Side-chain swaps in a minibinder for a STAS domain protein

The target was a STAS domain-containing protein from a Leptospiraceae bacterium.

Target sequence: MAFDPELSEEDVIQVEQVDKGIVARILESEVTMFSLPEIRSVLMEIVQKKPTFLILDFARSDYMDSSSIALIFKIQNEILGYQGRFCVTALKPSLKKVLGAVVREDEMAFFETVEEAMQSVTG

Starting binder sequence: MISKEEVEEVLEEVIDEMEDFSEEDRELIIKILDAFEDIKIEKRLLAAGTLKELIIFKKNGNEDEELIEDQLDLLANFPKAKKFKEELIDFLEN

Co-folded model of the target and the binder:
Amino acid sequence: MAFDPELSEEDVIQVEQVDKGIVARILESEVTMFSLPEIRSVLMEIVQKKPTFLILDFARSDYMDSSSIALIFKIQNEILGYQGRFCVTALKPSLKKVLGAVVREDEMAFFETVEEAMQSVTG
Amino acid sequence: MISKEEVEEVLEEVIDEMEDFSEEDRELIIKILDAFEDIKIEKRLLAAGTLKELIIFKKNGNEDEELIEDQLDLLANFPKAKKFKEELIDFLEN
């Protein structure tokens, strides 16, 4: 088989192994119900491997609905279950405030960039 | 900044989406919205928005059970709304 599209999901999310953790970058400018099932599948596979940390980057995303917020909350709970670190980067201020209201600050960390999040999880 | 007006707008949208549903179904949704009345404004906005999306899922016949479950689990994080989870599931499935 010369090409297997199931091996390439980089149209909606880019995954990079970094040291003992994973950086996942959302590539969609609007995270909605159309792309969210694929993003969910990728993120759930990541958390099954129990990386020491997961950094989820939204630098390219301008919009997120409540389904997306619910997914982030589920990912946080999965990572908390195995005592890993979960960082979310580049969220718009209104979304950061909403997400912060349902997750305590010591359970989910917010940073402006992936580089800042990496310093926190590797320092 | 999240304002009381923003929350009220979403609450009205939820009620508007329920216009064509039975009185019993509307009564359930109103009970759930009332359970959010005294919580922090950011949590009220999220809970109301989640209810709105679940109602839209039902109206459109959306079958993405994993996304619906994620939203139901988020609502269950609000203790006063947790008690309505089974009734809400029944609403969504029927």

Every structure and change in binding described here was computed, and none was measured in the lab.

The first variant, E66→W + L67→I, was predicted to have lower affinity than its parent, the best design so far, which here was the starting binder. In the binder's fourth helix, E66 had formed a salt bridge with target R40, while L67 lay against target L36 and P37. The variant had no reliable pose, and neither swap could be blamed alone.

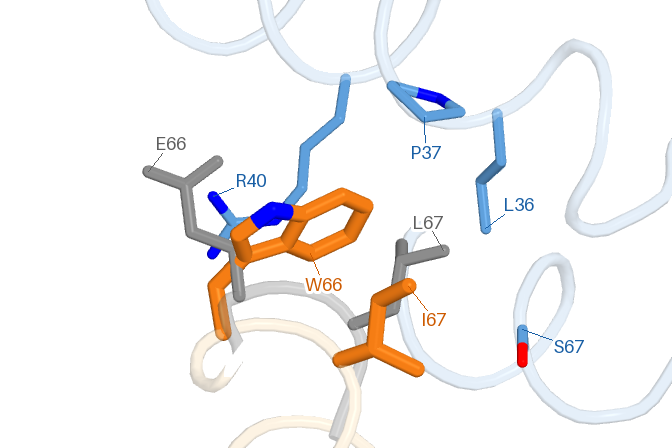
E66→W + L67→I near target L36, P37, R40 and S67, with old side chains gray, new ones orange and target residues blue. These views use one predicted model apiece and draw its polar contacts as dashes; some don't hold up in repeat predictions, and the text doesn't count them.

Against the parent, L46→E was predicted to be far worse. From the binder's third helix, L46 had nestled among target S66, I69, V98 and V102. That patch is mostly hydrophobic, so a charged glutamate probably gave up its water and found little in return.

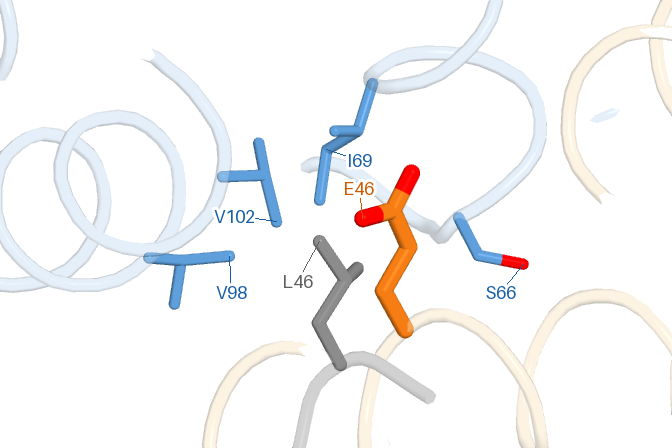
L46→E with target S66, I69, V98 and V102.

Following E66→I, the modelled complex was less stable. Isoleucine could not keep the salt bridge to target R40. It also put a bulky nonpolar group beside that charge, and either effect may have mattered, though no trustworthy pose emerged to tell us which.

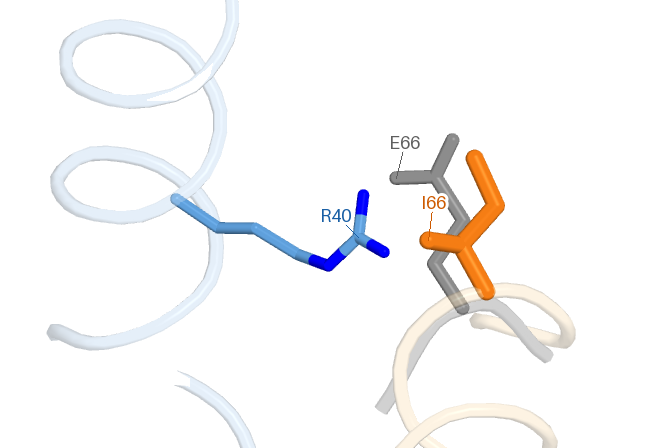
E66→I beside target R40.

Predicted affinity after L74→Q was sharply reduced. L74, in the binder's fourth helix, had rested on target A70 and F73. Glutamine is similar in size but polar, which suggests that this spot needed a hydrophobic side chain.

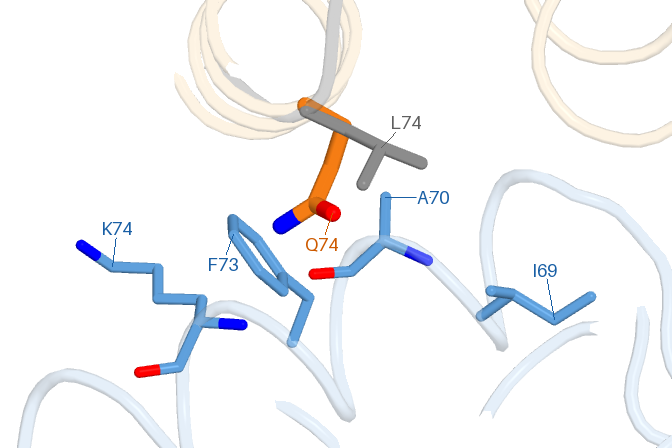
L74→Q, laid onto the parent's pose, with target I69, A70, F73 and K74.

The E53→K + E66→L variant was predicted to associate less readily than the parent. Binder E53, in the third helix, had hydrogen-bonded to target S66 and S67 while sitting close to the like charge of target D65. Lysine might seem a natural partner for D65, but it cannot accept hydrogen bonds, and the accompanying leucine removed the bridge to R40. The two effects could not be separated.

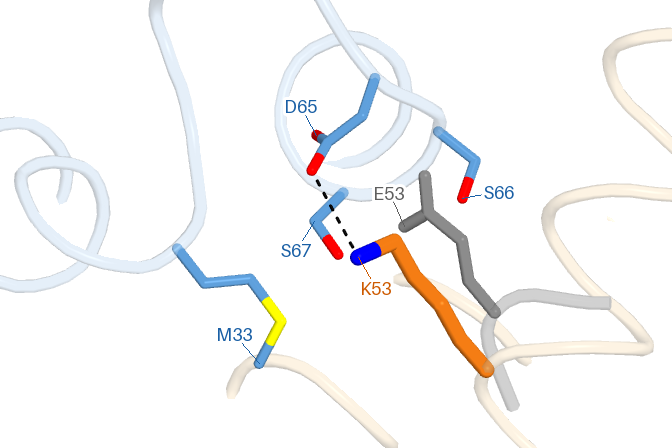
E53→K near target M33, D65, S66 and S67.

The model suggested that L45→F + L67→W left affinity far lower than before. Binder L45, in the third helix, had made no lasting contact with the target, whereas L67 had touched target L36 and P37. Tryptophan may have been too large there, although phenylalanine could also have disturbed the binder's own packing.

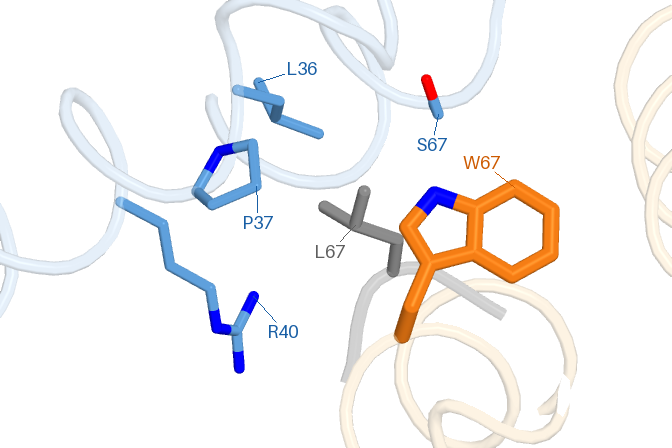
L67→W with target L36, P37, R40 and S67.

Compared with the parent, E42→Q + L74→F came out worse in the prediction. Binder E42, in the third helix, had lain against target K97, and glutamine removed its complementary charge. Phenylalanine kept position 74 hydrophobic but changed the shape presented to target A70 and F73. With no convincing pose, either remained a possible cause.

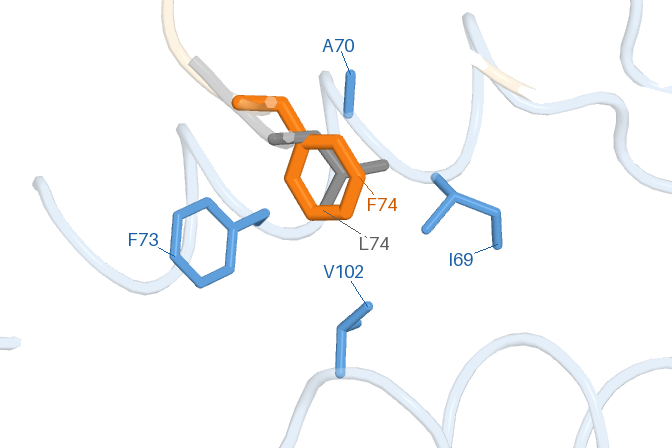
L74→F with target I69, A70, F73 and V102.

With L45→E + E53→V, the computed complex was much less stable. Valine could not reproduce the side-chain hydrogen bonds from binder E53 to target S66 and S67. Meanwhile, a charge at position 45 may have unsettled the binder itself.

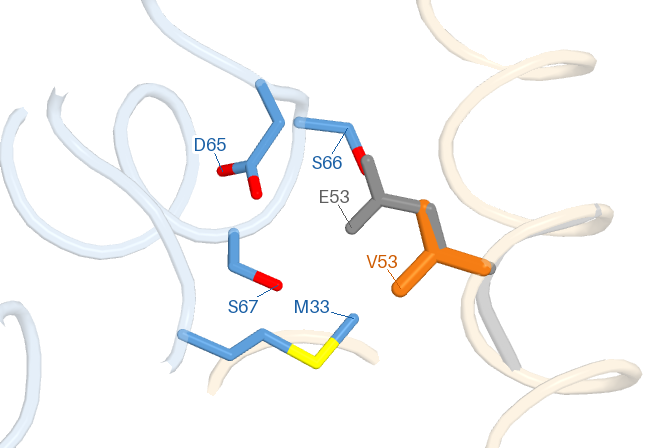
E53→V, laid onto the parent's pose, near target M33, D65, S66 and S67.

Predicted affinity after E53→N was essentially unchanged, and the parent was retained. Asparagine still hydrogen-bonded to target S66 and S67, losing the bonds to their backbone but also the awkward contact with D65. Elsewhere, the backbone of binder G49 and T50 bonded to S66, and binder I56 met target M33. Gains and losses apparently balanced, so position 53 did not seem to need a charge.

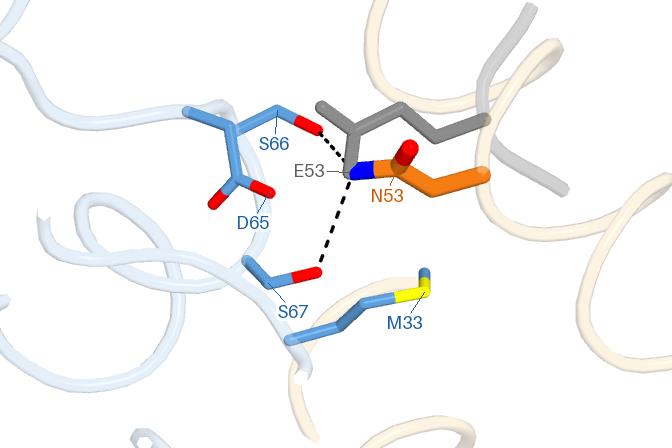
E53→N near target M33, D65, S66 and S67.

The L45→I + E66→Q variant was expected to bind less readily than the parent. Glutamine preserved the shape of binder E66 without its charge, so a weaker attraction to target R40 was one plausible reason. The swap at 45, which had no regular target partner, could also have contributed.

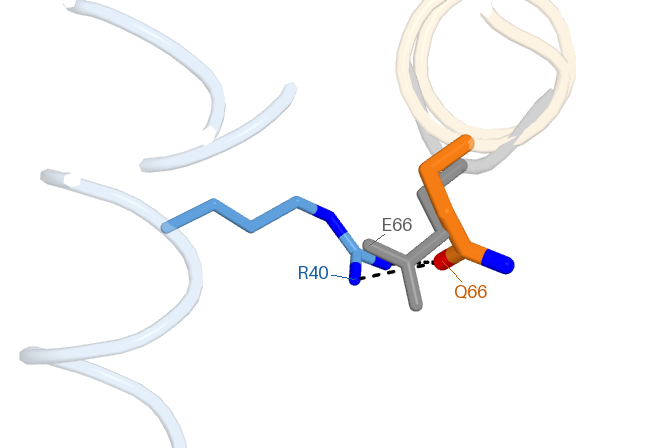
E66→Q beside target R40.

According to the model, M1→E + L67→F left affinity far lower. The binder's M1, in a terminal loop, had only grazed target K97. Once again an aromatic ring at 67 came with a large loss, hinting at limited room by target L36 and P37, although neither ring was tested alone.

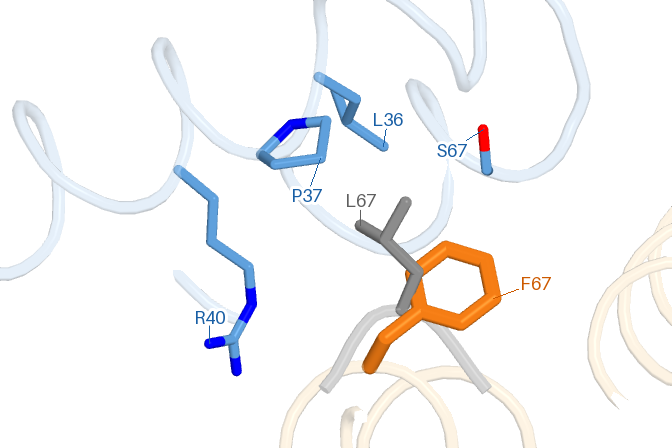
L67→F with target L36, P37, R40 and S67.

Set against the parent, K43→H was predicted to be about equivalent and was not kept. From the binder's third helix, lysine and histidine both leaned on target A101. That small nonpolar neighbor seemed indifferent to the lysine's charge.

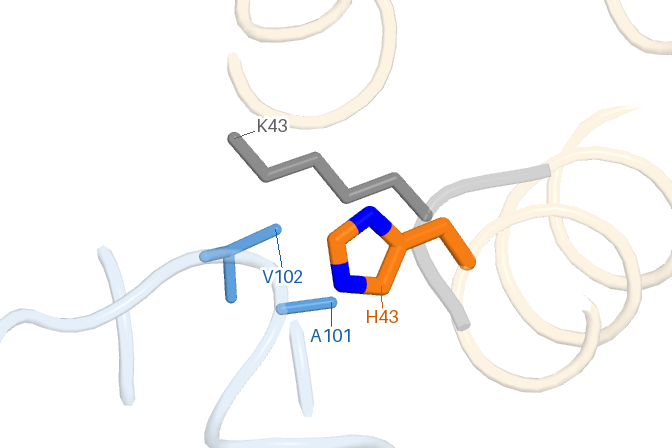
K43→H near target A101 and V102.

Following E42→D, the predicted complex was far less stable. Aspartate kept the charge but was one carbon shorter, so it may have fallen short of target K97, and it is also a poorer helix former. The variant had no dependable pose, and the contacts did not explain so large a loss.

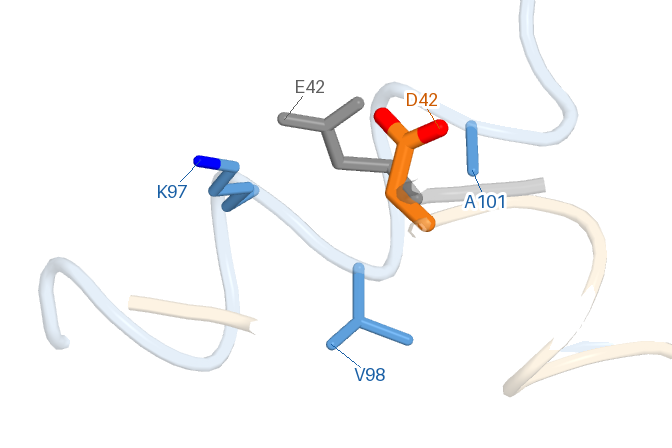
E42→D near target K97, V98 and A101.

Predicted affinity after N77→I was improved, and this variant became the parent. In the binder's fourth helix, asparagine had touched target F73, whereas isoleucine reached both F73 and V102. Binder L74 also picked up target I69, and the backbone of binder G49 bonded to target S66. Covering a hydrophobic patch with a hydrophobic side chain was the likely benefit.

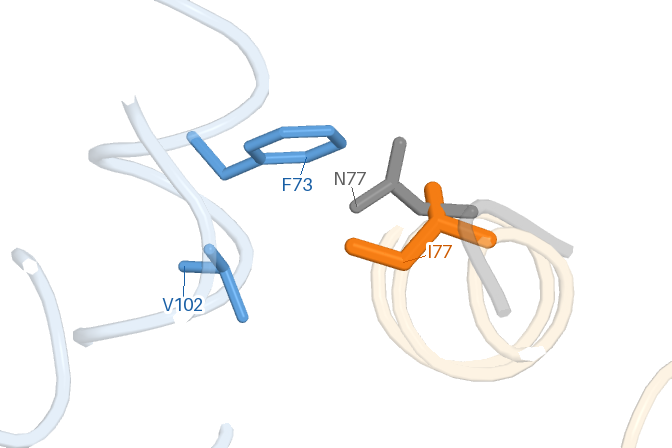
N77→I with target F73 and V102.

The L67→I + Q71→M variant was predicted to associate far more readily than the parent, and both swaps were carried forward. Binder I67 kept the contacts with target L36 and P37. In the same helix, Q71 had hydrogen-bonded to target S66 and S67, while methionine simply lay against S67. The newly gained contacts of binder G49 and L74 disappeared too, so the contacts did not account for the gain. Methionine may have been easier to bury, but neither swap was isolated, and I67 had earlier appeared in a losing pair.

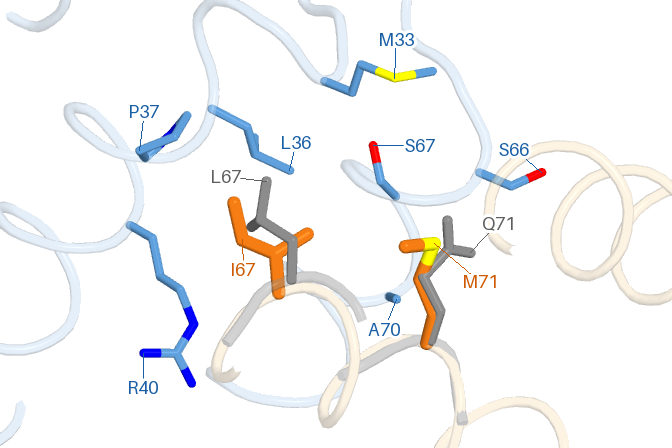
L67→I + Q71→M with target M33, L36, P37, R40, S66, S67 and A70.

The model indicated that F57→Y + L74→N left affinity far below the parent's. Binder F57, in the third helix, had packed against target M33, and tyrosine added a hydroxyl there. Asparagine put a polar amide against target A70 and F73. That echoed the glutamine result at 74 and made it the likelier culprit, without clearing tyrosine.

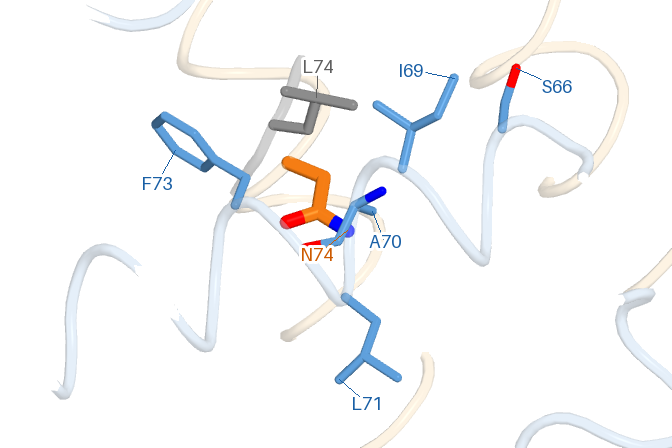
L74→N, laid onto the parent's pose, with target S66, I69, A70, L71 and F73.

Relative to the parent, F57→W + E66→G was predicted to be better, and both swaps were kept. The larger ring of binder W57 spanned target M33 and P37, while G66 gave up the salt bridge and scarcely met target R40. Binder N60 gained M33, D64 gained P37, and I67 traded P37 for R40, while binder E42 lost a salt bridge to target K97. Broader packing may have paid for the lost bridges, or glycine may have let the helix resettle as larger replacements could not. Either way, the E66 bridge was dispensable in this setting.

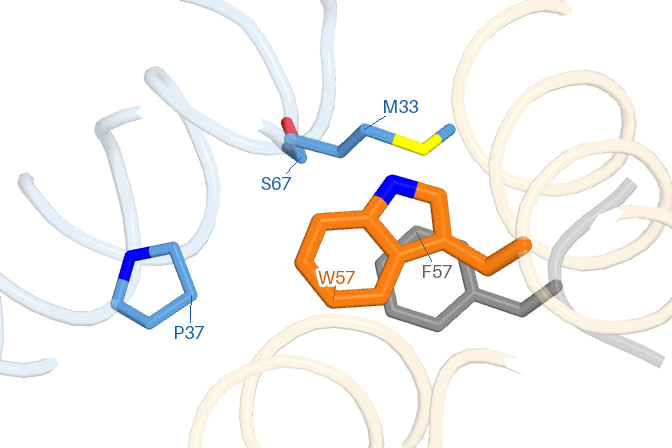
F57→W with target M33, P37 and S67.

That variant was the best overall, carrying F57→W + E66→G + L67→I + Q71→M + N77→I. Its modelled interface was confident, and it was predicted to bind far better than the starting design.

Final binder sequence: MISKEEVEEVLEEVIDEMEDFSEEDRELIIKILDAFEDIKIEKRLLAAGTLKELIIWKKNGNEDEGIIEDMLDLLAIFPKAKKFKEELIDFLEN

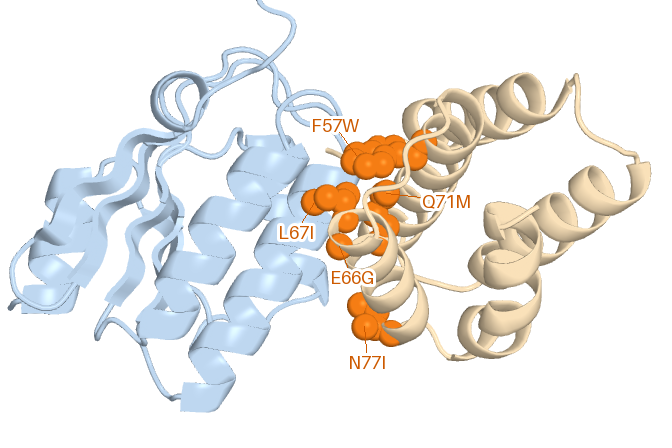
The final complex, with the target pale blue, the binder pale orange and side chains that differ from the start as orange spheres.

So what did this target want? The predictions favored aliphatic side chains over its I69, A70, F73, V98 and V102, supplied by binder L46, L74 and I77. Around target M33, L36, P37 and S67, they favored W57 together with G66, and I67 together with M71, with the credit shared within each pair.

Among the polar positions, they favored keeping the full-length glutamate at binder 42 beside target K97, and accepted glutamate or asparagine at 53 near the target's serines. Binder 43 took lysine or histidine, and D70 retained a salt bridge to target R40, though it was never varied. The predictions argued against a charge at 46, polar amides at 74 and aspartate at 42. More tentatively, they argued against aromatic rings at 67 and against replacing E66 with a sizeable uncharged side chain.